# A minibinder on the helical face of phosphomevalonate kinase

Let's begin with the surface our binder covers. The target, phosphomevalonate kinase, presents a mostly helical face, with leucines, alanines and aromatic rings in the middle, charged side chains around the rim, and strands off to one side. Across it lies a helical minibinder of 90 residues.

Here is the target: MPHPHIALVGKARSGKDTVAQLLVRHASFTRLAFADELKAALVRLNPLVVSCCCYKEHRLKDALEDHGGWEGAKALGEVRRLLQQCGQAVRDRDPDFWVRPVLAQVRHGSEWHMPCVVADARYANELDALRAEGAVVVRVERPGAGLDGDAGTHPSELELDGITPDHVLHNTGTLSELRDSVRALFNKLGD

And here is the starting binder: SVRREIRESQRELIRDLRGYLDALEAGRLSAAERQRALKMSFVHLGLLDVLRAQAKELGPGEGAEEDAANDAATARYARVQRRLYRKYNQ

Every structure and outcome here is computed rather than measured, with binding judged by how a model scores the interface. We compare each mutant with the best design so far, and keep its mutations only if it comes out ahead.

## The binder's second helix and its neighbors

Our first mutant changes binder Val43 to Tyr and Val50 to Ile, both in the second helix. Val43 rests against the target's Ala41, Leu45 and Trp98, and Val50 against its Gln85. The pair is predicted to bind far worse, and the model cannot place the binder reliably. Tyrosine may be too bulky here, but either mutation could be responsible.

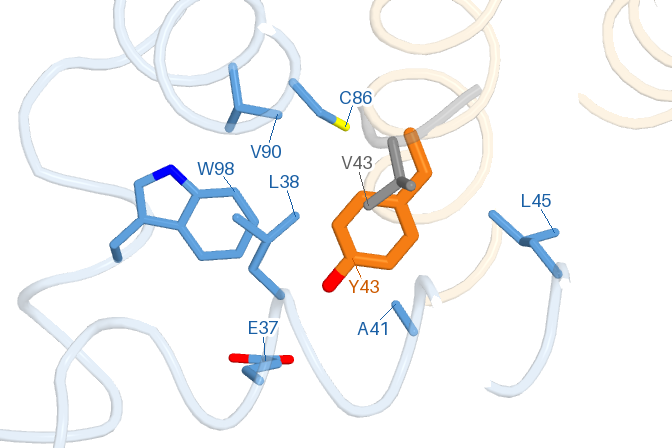
Binder Val43 to Tyr, with the old side chain gray, the new one orange, and target residues including Ala41, Leu45 and Trp98 blue. These views use one predicted model apiece and draw its polar contacts as dashes; the discussion ignores those that don't recur across predictions.

Next is Lys39 to Ile, a turn earlier. This lysine forms a salt bridge with target Glu37 and lies against target Phe97 and Trp98. The mutant is inferior by the score. Isoleucine retains only Phe97, and binder Val43 and Leu47 lose some packing too. Perhaps this spot at the rim prefers a polar side chain to a branched, greasy one.

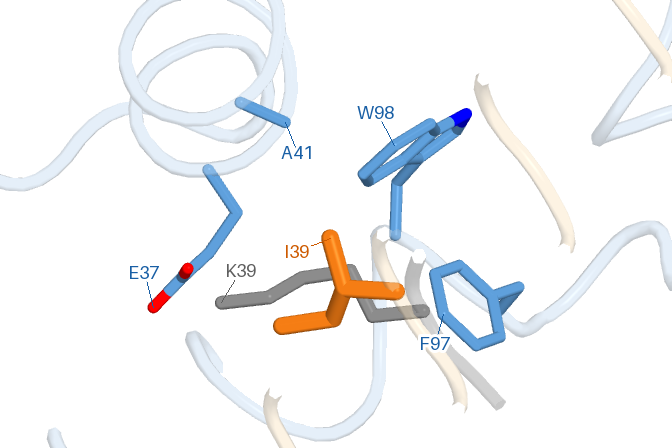
Binder Lys39 to Ile, beside target Glu37, Phe97 and Trp98.

Now take Ser9 to Gly in the first helix, with Gln81 to His in the third. Ser9 only grazes target Leu48 and Arg59, and Gln81 grazes target Arg93. This mutant is much less likely to bind, by the model, and no dependable complex emerges. Such faint contacts don't explain that, although glycine can destabilize a helix.

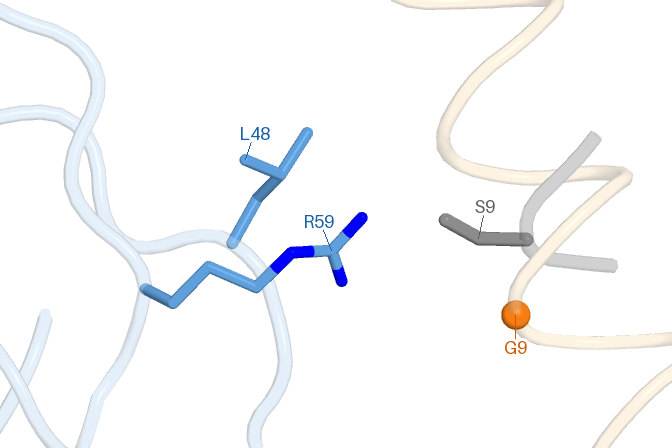
Binder Ser9 to Gly, near target Leu48 and Arg59.

Back on the second helix, we have binder Leu45 to Phe, where the leucine leans on target Arg93. Predicted binding is about the same. The ring also meets Arg93, suggesting that either hydrophobic side chain can cover the arginine's stalk. Elsewhere, binder Val50 reaches target Leu82, while binder Glu57 approaches the like charge of target Glu78.

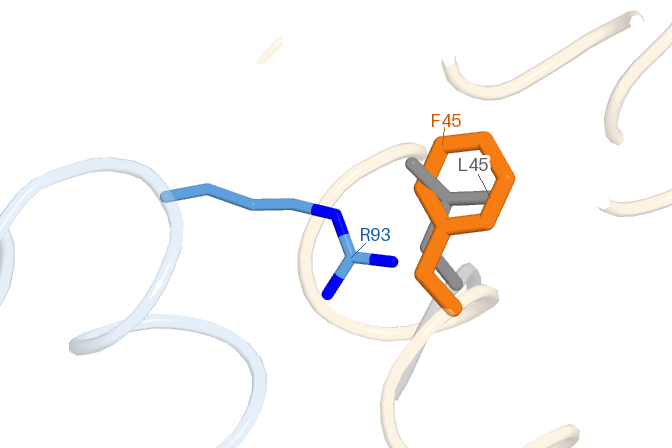
Binder Leu45 to Phe, with target Arg93.

What about Gln35 to Arg, earlier in that helix, where the glutamine brushes target Phe97? By the score, it is a tie. Arginine only skims target Glu37, Phe97 and Pro101, and binder Lys39 loses its salt bridge at no evident net cost. We still hold the starting design.

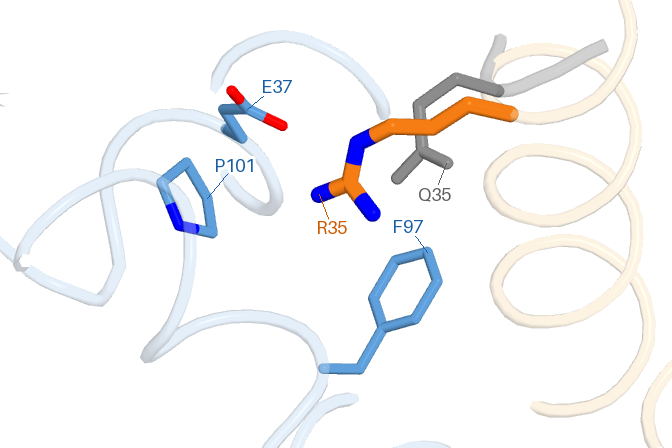
Binder Gln35 to Arg, near target Glu37, Phe97 and Pro101.

## The first helix and the target's strands

Consider binder Glu5 to Arg. The glutamate makes glancing contact with target Leu48 and Glu57. This mutant is predicted to bind better, and becomes the best design so far. Arginine settles against target Val50. Binder Leu13 now meets target Leu45, binder Glu8 nears target Glu57, and binder Val43 and Leu47 shed some packing. The benefit plausibly comes from removing a negative charge near the target's glutamate.

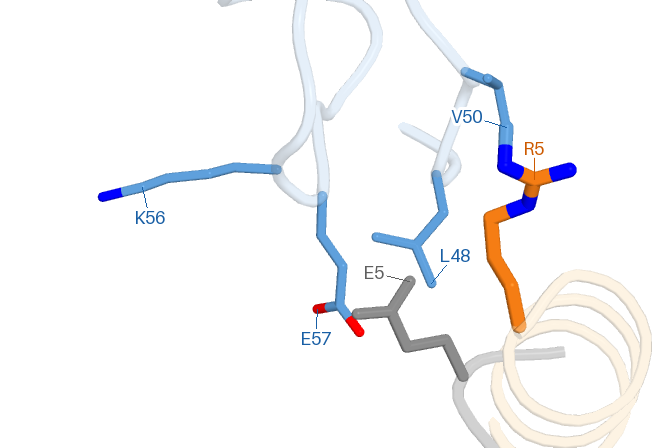
Binder Glu5 to Arg, with target Leu48, Val50, Lys56 and Glu57.

On that background comes Leu13 to Thr, replacing the leucine that now touches target Leu45. The mutation is computed to be favorable, so we keep it. Threonine makes no lasting contact with the target. Binder Val43 picks up target Phe97, while binder Tyr85 loses hydrogen bonds to target Asp94 and Arg100. These contacts offer no clear reason for the gain.

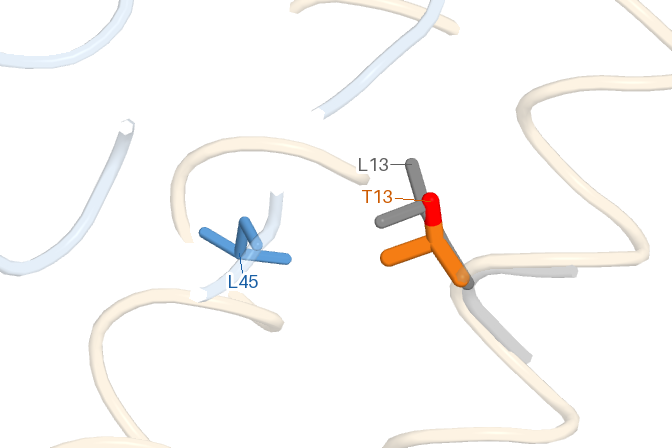
Binder Leu13 to Thr, beside target Leu45.

Then we have binder Glu8 to Arg, where the glutamate sits near the like charge of target Glu57. Predicted binding hardly moves, and Glu8 stays. Arginine does form a salt bridge with Glu57 and touch target Leu48, but it also approaches target Arg59. Attraction and repulsion may cancel.

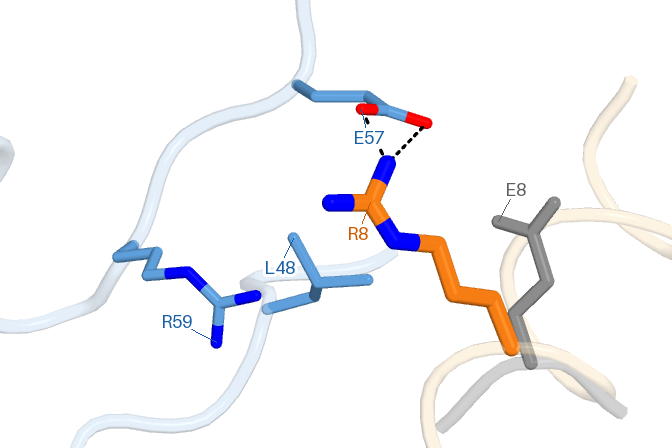
Binder Glu8 to Arg, among target Leu48, Glu57 and Arg59.

## The middle of the interface

Carrying Arg5 and Thr13, we return to the second helix for Asp49 to Ser and Val50 to Ala. Asp49 makes a salt bridge with target Arg93, and Val50 sits against target Gln85. The mutant is predicted to bind far more weakly, with no trustworthy placement on the target. Shortening both probably sacrifices charge pairing and packing, though we can't apportion the loss.

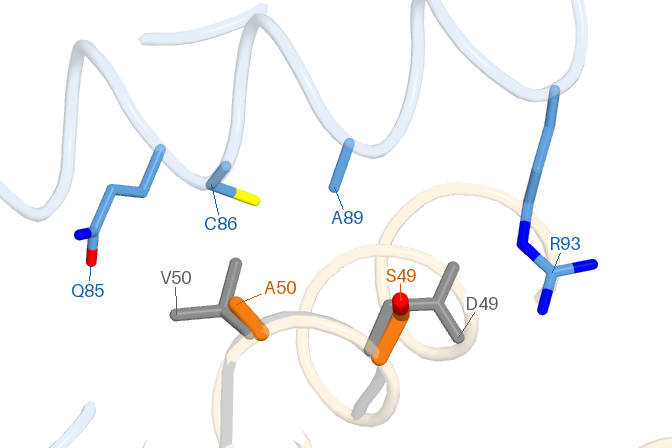
Binder Asp49 to Ser and Val50 to Ala, laid onto the earlier design's pose, with target Gln85, Cys86, Ala89 and Arg93.

The next mutant combines binder Leu45 to Met with Val50 to Ile. The old residues touch target Arg93 and Gln85, respectively. It is far inferior by the score, and again the bound arrangement is uncertain. Both mutants containing Ile50 fare badly, which suggests limited room there, but neither tests it alone.

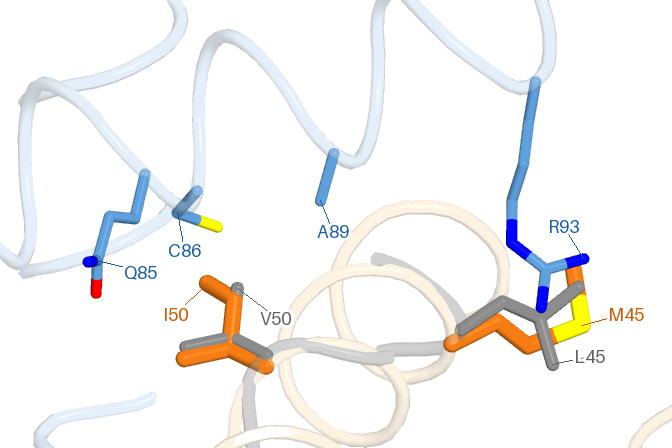
Binder Leu45 to Met and Val50 to Ile, with target Gln85, Cys86, Ala89 and Arg93.

Now we pair Phe42 to Pro with Leu47 to Lys. Phe42 nestles among target Val90, Arg93, Asp94 and Phe97, while Leu47 contacts target Leu45. The combination is computed to be strongly unfavorable, and the model finds no convincing way to seat it. Proline may disrupt the helix as well as removing the ring, and lysine would bring a charge onto a greasy patch. Either could suffice.

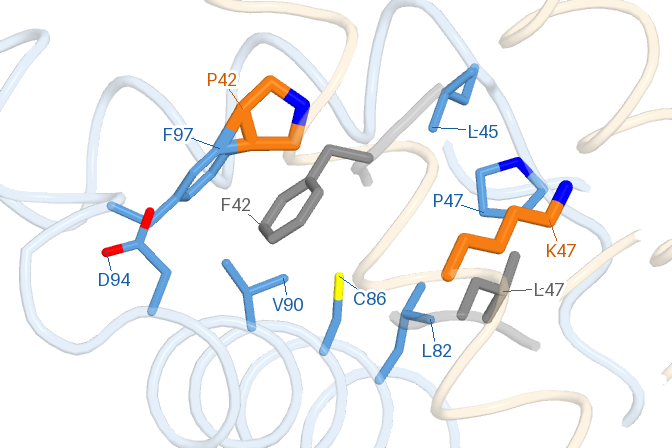
Binder Phe42 to Pro and Leu47 to Lys, with target residues including Leu45, Pro47, Val90 and Phe97.

Here is a single mutation, Val43 to Met. At this stage the valine touches target Ala41 and Phe97. The mutant is predicted to bind much worse. Yet methionine keeps both partners and adds target Leu45 and Trp98. Meanwhile binder Val50 gains target Cys86, and binder Met40 loses target Ala41. The longer side chain may wedge the helix out of its best position, so touching more need not mean fitting better.

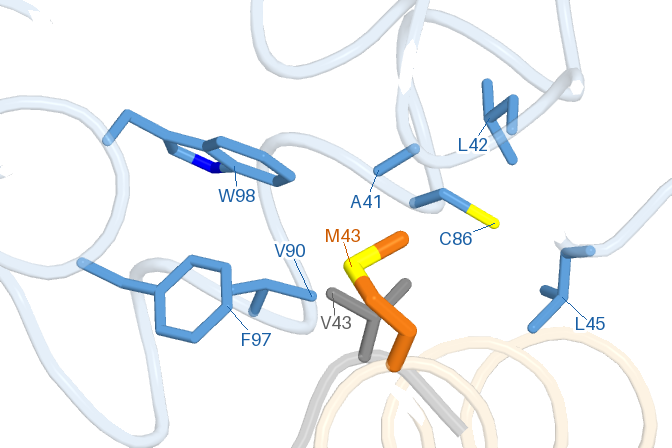
Binder Val43 to Met, among target residues including Ala41, Leu45, Phe97 and Trp98.

Next come Arg5 to Val and Leu47 to Tyr. Arg5 currently lies against target Glu57, and Leu47 against target Leu45. This mutant is more likely to bind, by the model, and both mutations go forward. Valine scarcely reaches target Leu48 and Val50, whereas tyrosine spreads over target Leu45, Pro47 and Leu82. Broader hydrophobic coverage is a reasonable explanation, though the gain belongs to the pair.

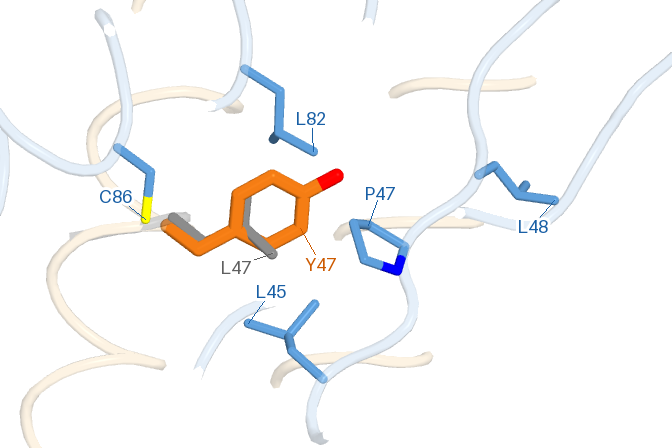
Binder Leu47 to Tyr, with target residues including Leu45, Pro47 and Leu82.

From there we take Phe42 to Leu and Asp49 to Leu. The ring still sits among target Val90, Arg93, Asp94 and Phe97, and the aspartate still pairs with Arg93. The result is far inferior by the score. Leu42 loses Asp94, and Leu49 touches Arg93 without balancing its charge. Binder Gln54 also loses a hydrogen bond to target Gln85. These losses seem to outweigh new contacts from binder Arg4 and Val5 to the target's strands.

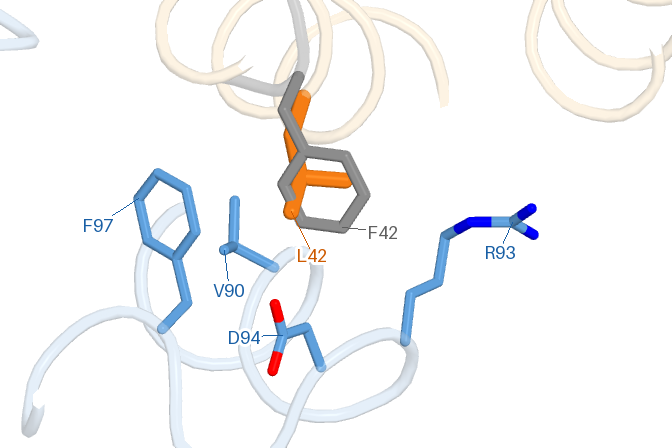
Binder Phe42 to Leu, with target Val90, Arg93, Asp94 and Phe97.

## The charged rim and the patch beside it

Now consider Val5 to Arg with Lys39 to Asp. Val5 lightly brushes target Leu48 and Val50, while Lys39 pairs with target Glu37 and rests on target Phe97. The mutant is predicted to bind more tightly, and we keep both mutations. Arg5 forms a salt bridge with target Glu57, and Asp39 retains Phe97 but gives up Glu37. The new bridge may help, although we can't separate the two contributions.

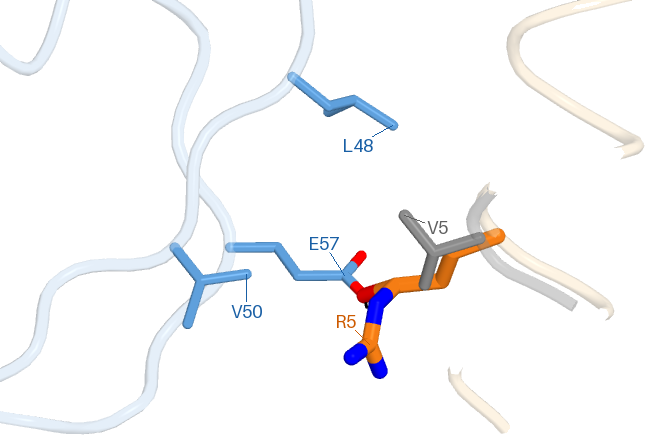
Binder Val5 to Arg, beside target Leu48, Val50 and Glu57.

Then there is Arg36 to Asp, in the second helix, where the binder's arginine sits close to another positive charge, target Arg44. Predicted binding is essentially unchanged, so Arg36 stays. Aspartate does make the salt bridge you would expect. Perhaps water screens these charges enough that the pairing matters little.

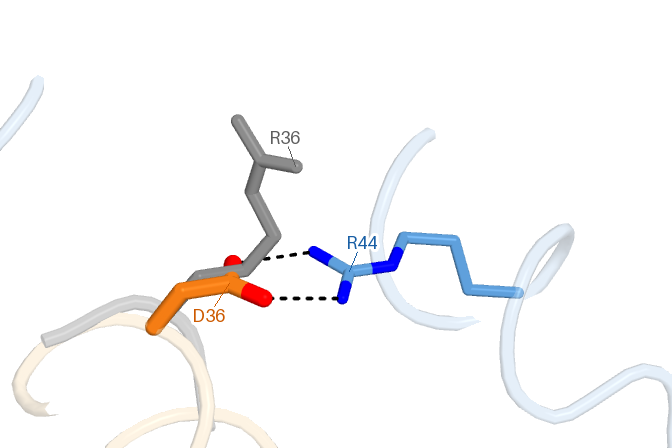
Binder Arg36 to Asp, with target Arg44.

We turn to Arg5 to Gln with Tyr47 to Phe. Arg5 pairs with target Glu57, and Tyr47 covers target Leu45, Pro47 and Leu82. The mutant is about equal by the score and is not carried forward. Glutamine only grazes target Val50 and Glu57, while phenylalanine keeps the tyrosine's partners. Unless the mutations offset each other, neither that salt bridge nor the hydroxyl seems essential.

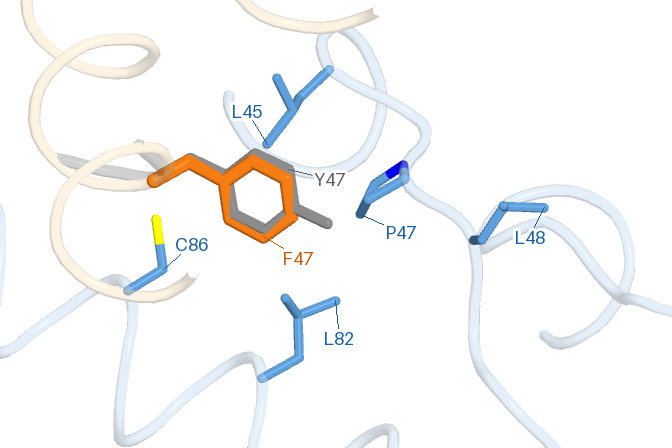
Binder Tyr47 to Phe, with target residues including Leu45, Pro47 and Leu82.

## The interface as a whole

The best design overall carries Glu5 to Arg, Leu13 to Thr, Lys39 to Asp and Leu47 to Tyr. It is predicted to bind far better than the start, and its interface is modelled with confidence.

Here is its sequence: SVRRRIRESQRETIRDLRGYLDALEAGRLSAAERQRALDMSFVHLGYLDVLRAQAKELGPGEGAEEDAANDAATARYARVQRRLYRKYNQ

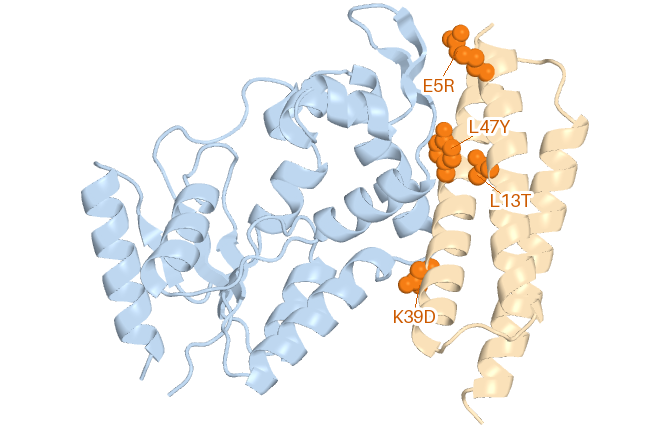
The final complex, with the target pale blue, the binder pale orange, and side chains that differ from the start as orange spheres.

So what does this target want? The predictions favor an interface carried by the binder's second helix. They favor Phe42 against target Val90 and Phe97, and an aromatic ring at position 47, tyrosine or phenylalanine, over target Leu45, Pro47 and Leu82. They also favor compact valines at binder positions 43 and 50, and Asp49 opposite target Arg93. Of these positions, only 43 is tested alone, so the others are less certain.

Around that core there is more freedom. Binder position 45 accepts leucine or phenylalanine, and the predictions lean toward threonine at 13, a polar residue at 39, and no negative charge at 5. They argue against enlarging Val43 and, more tentatively, against glycine or proline within the helices or a charge at 47. Adding a salt bridge at the rim is no guarantee of better predicted binding, so attend first to the fit of the core.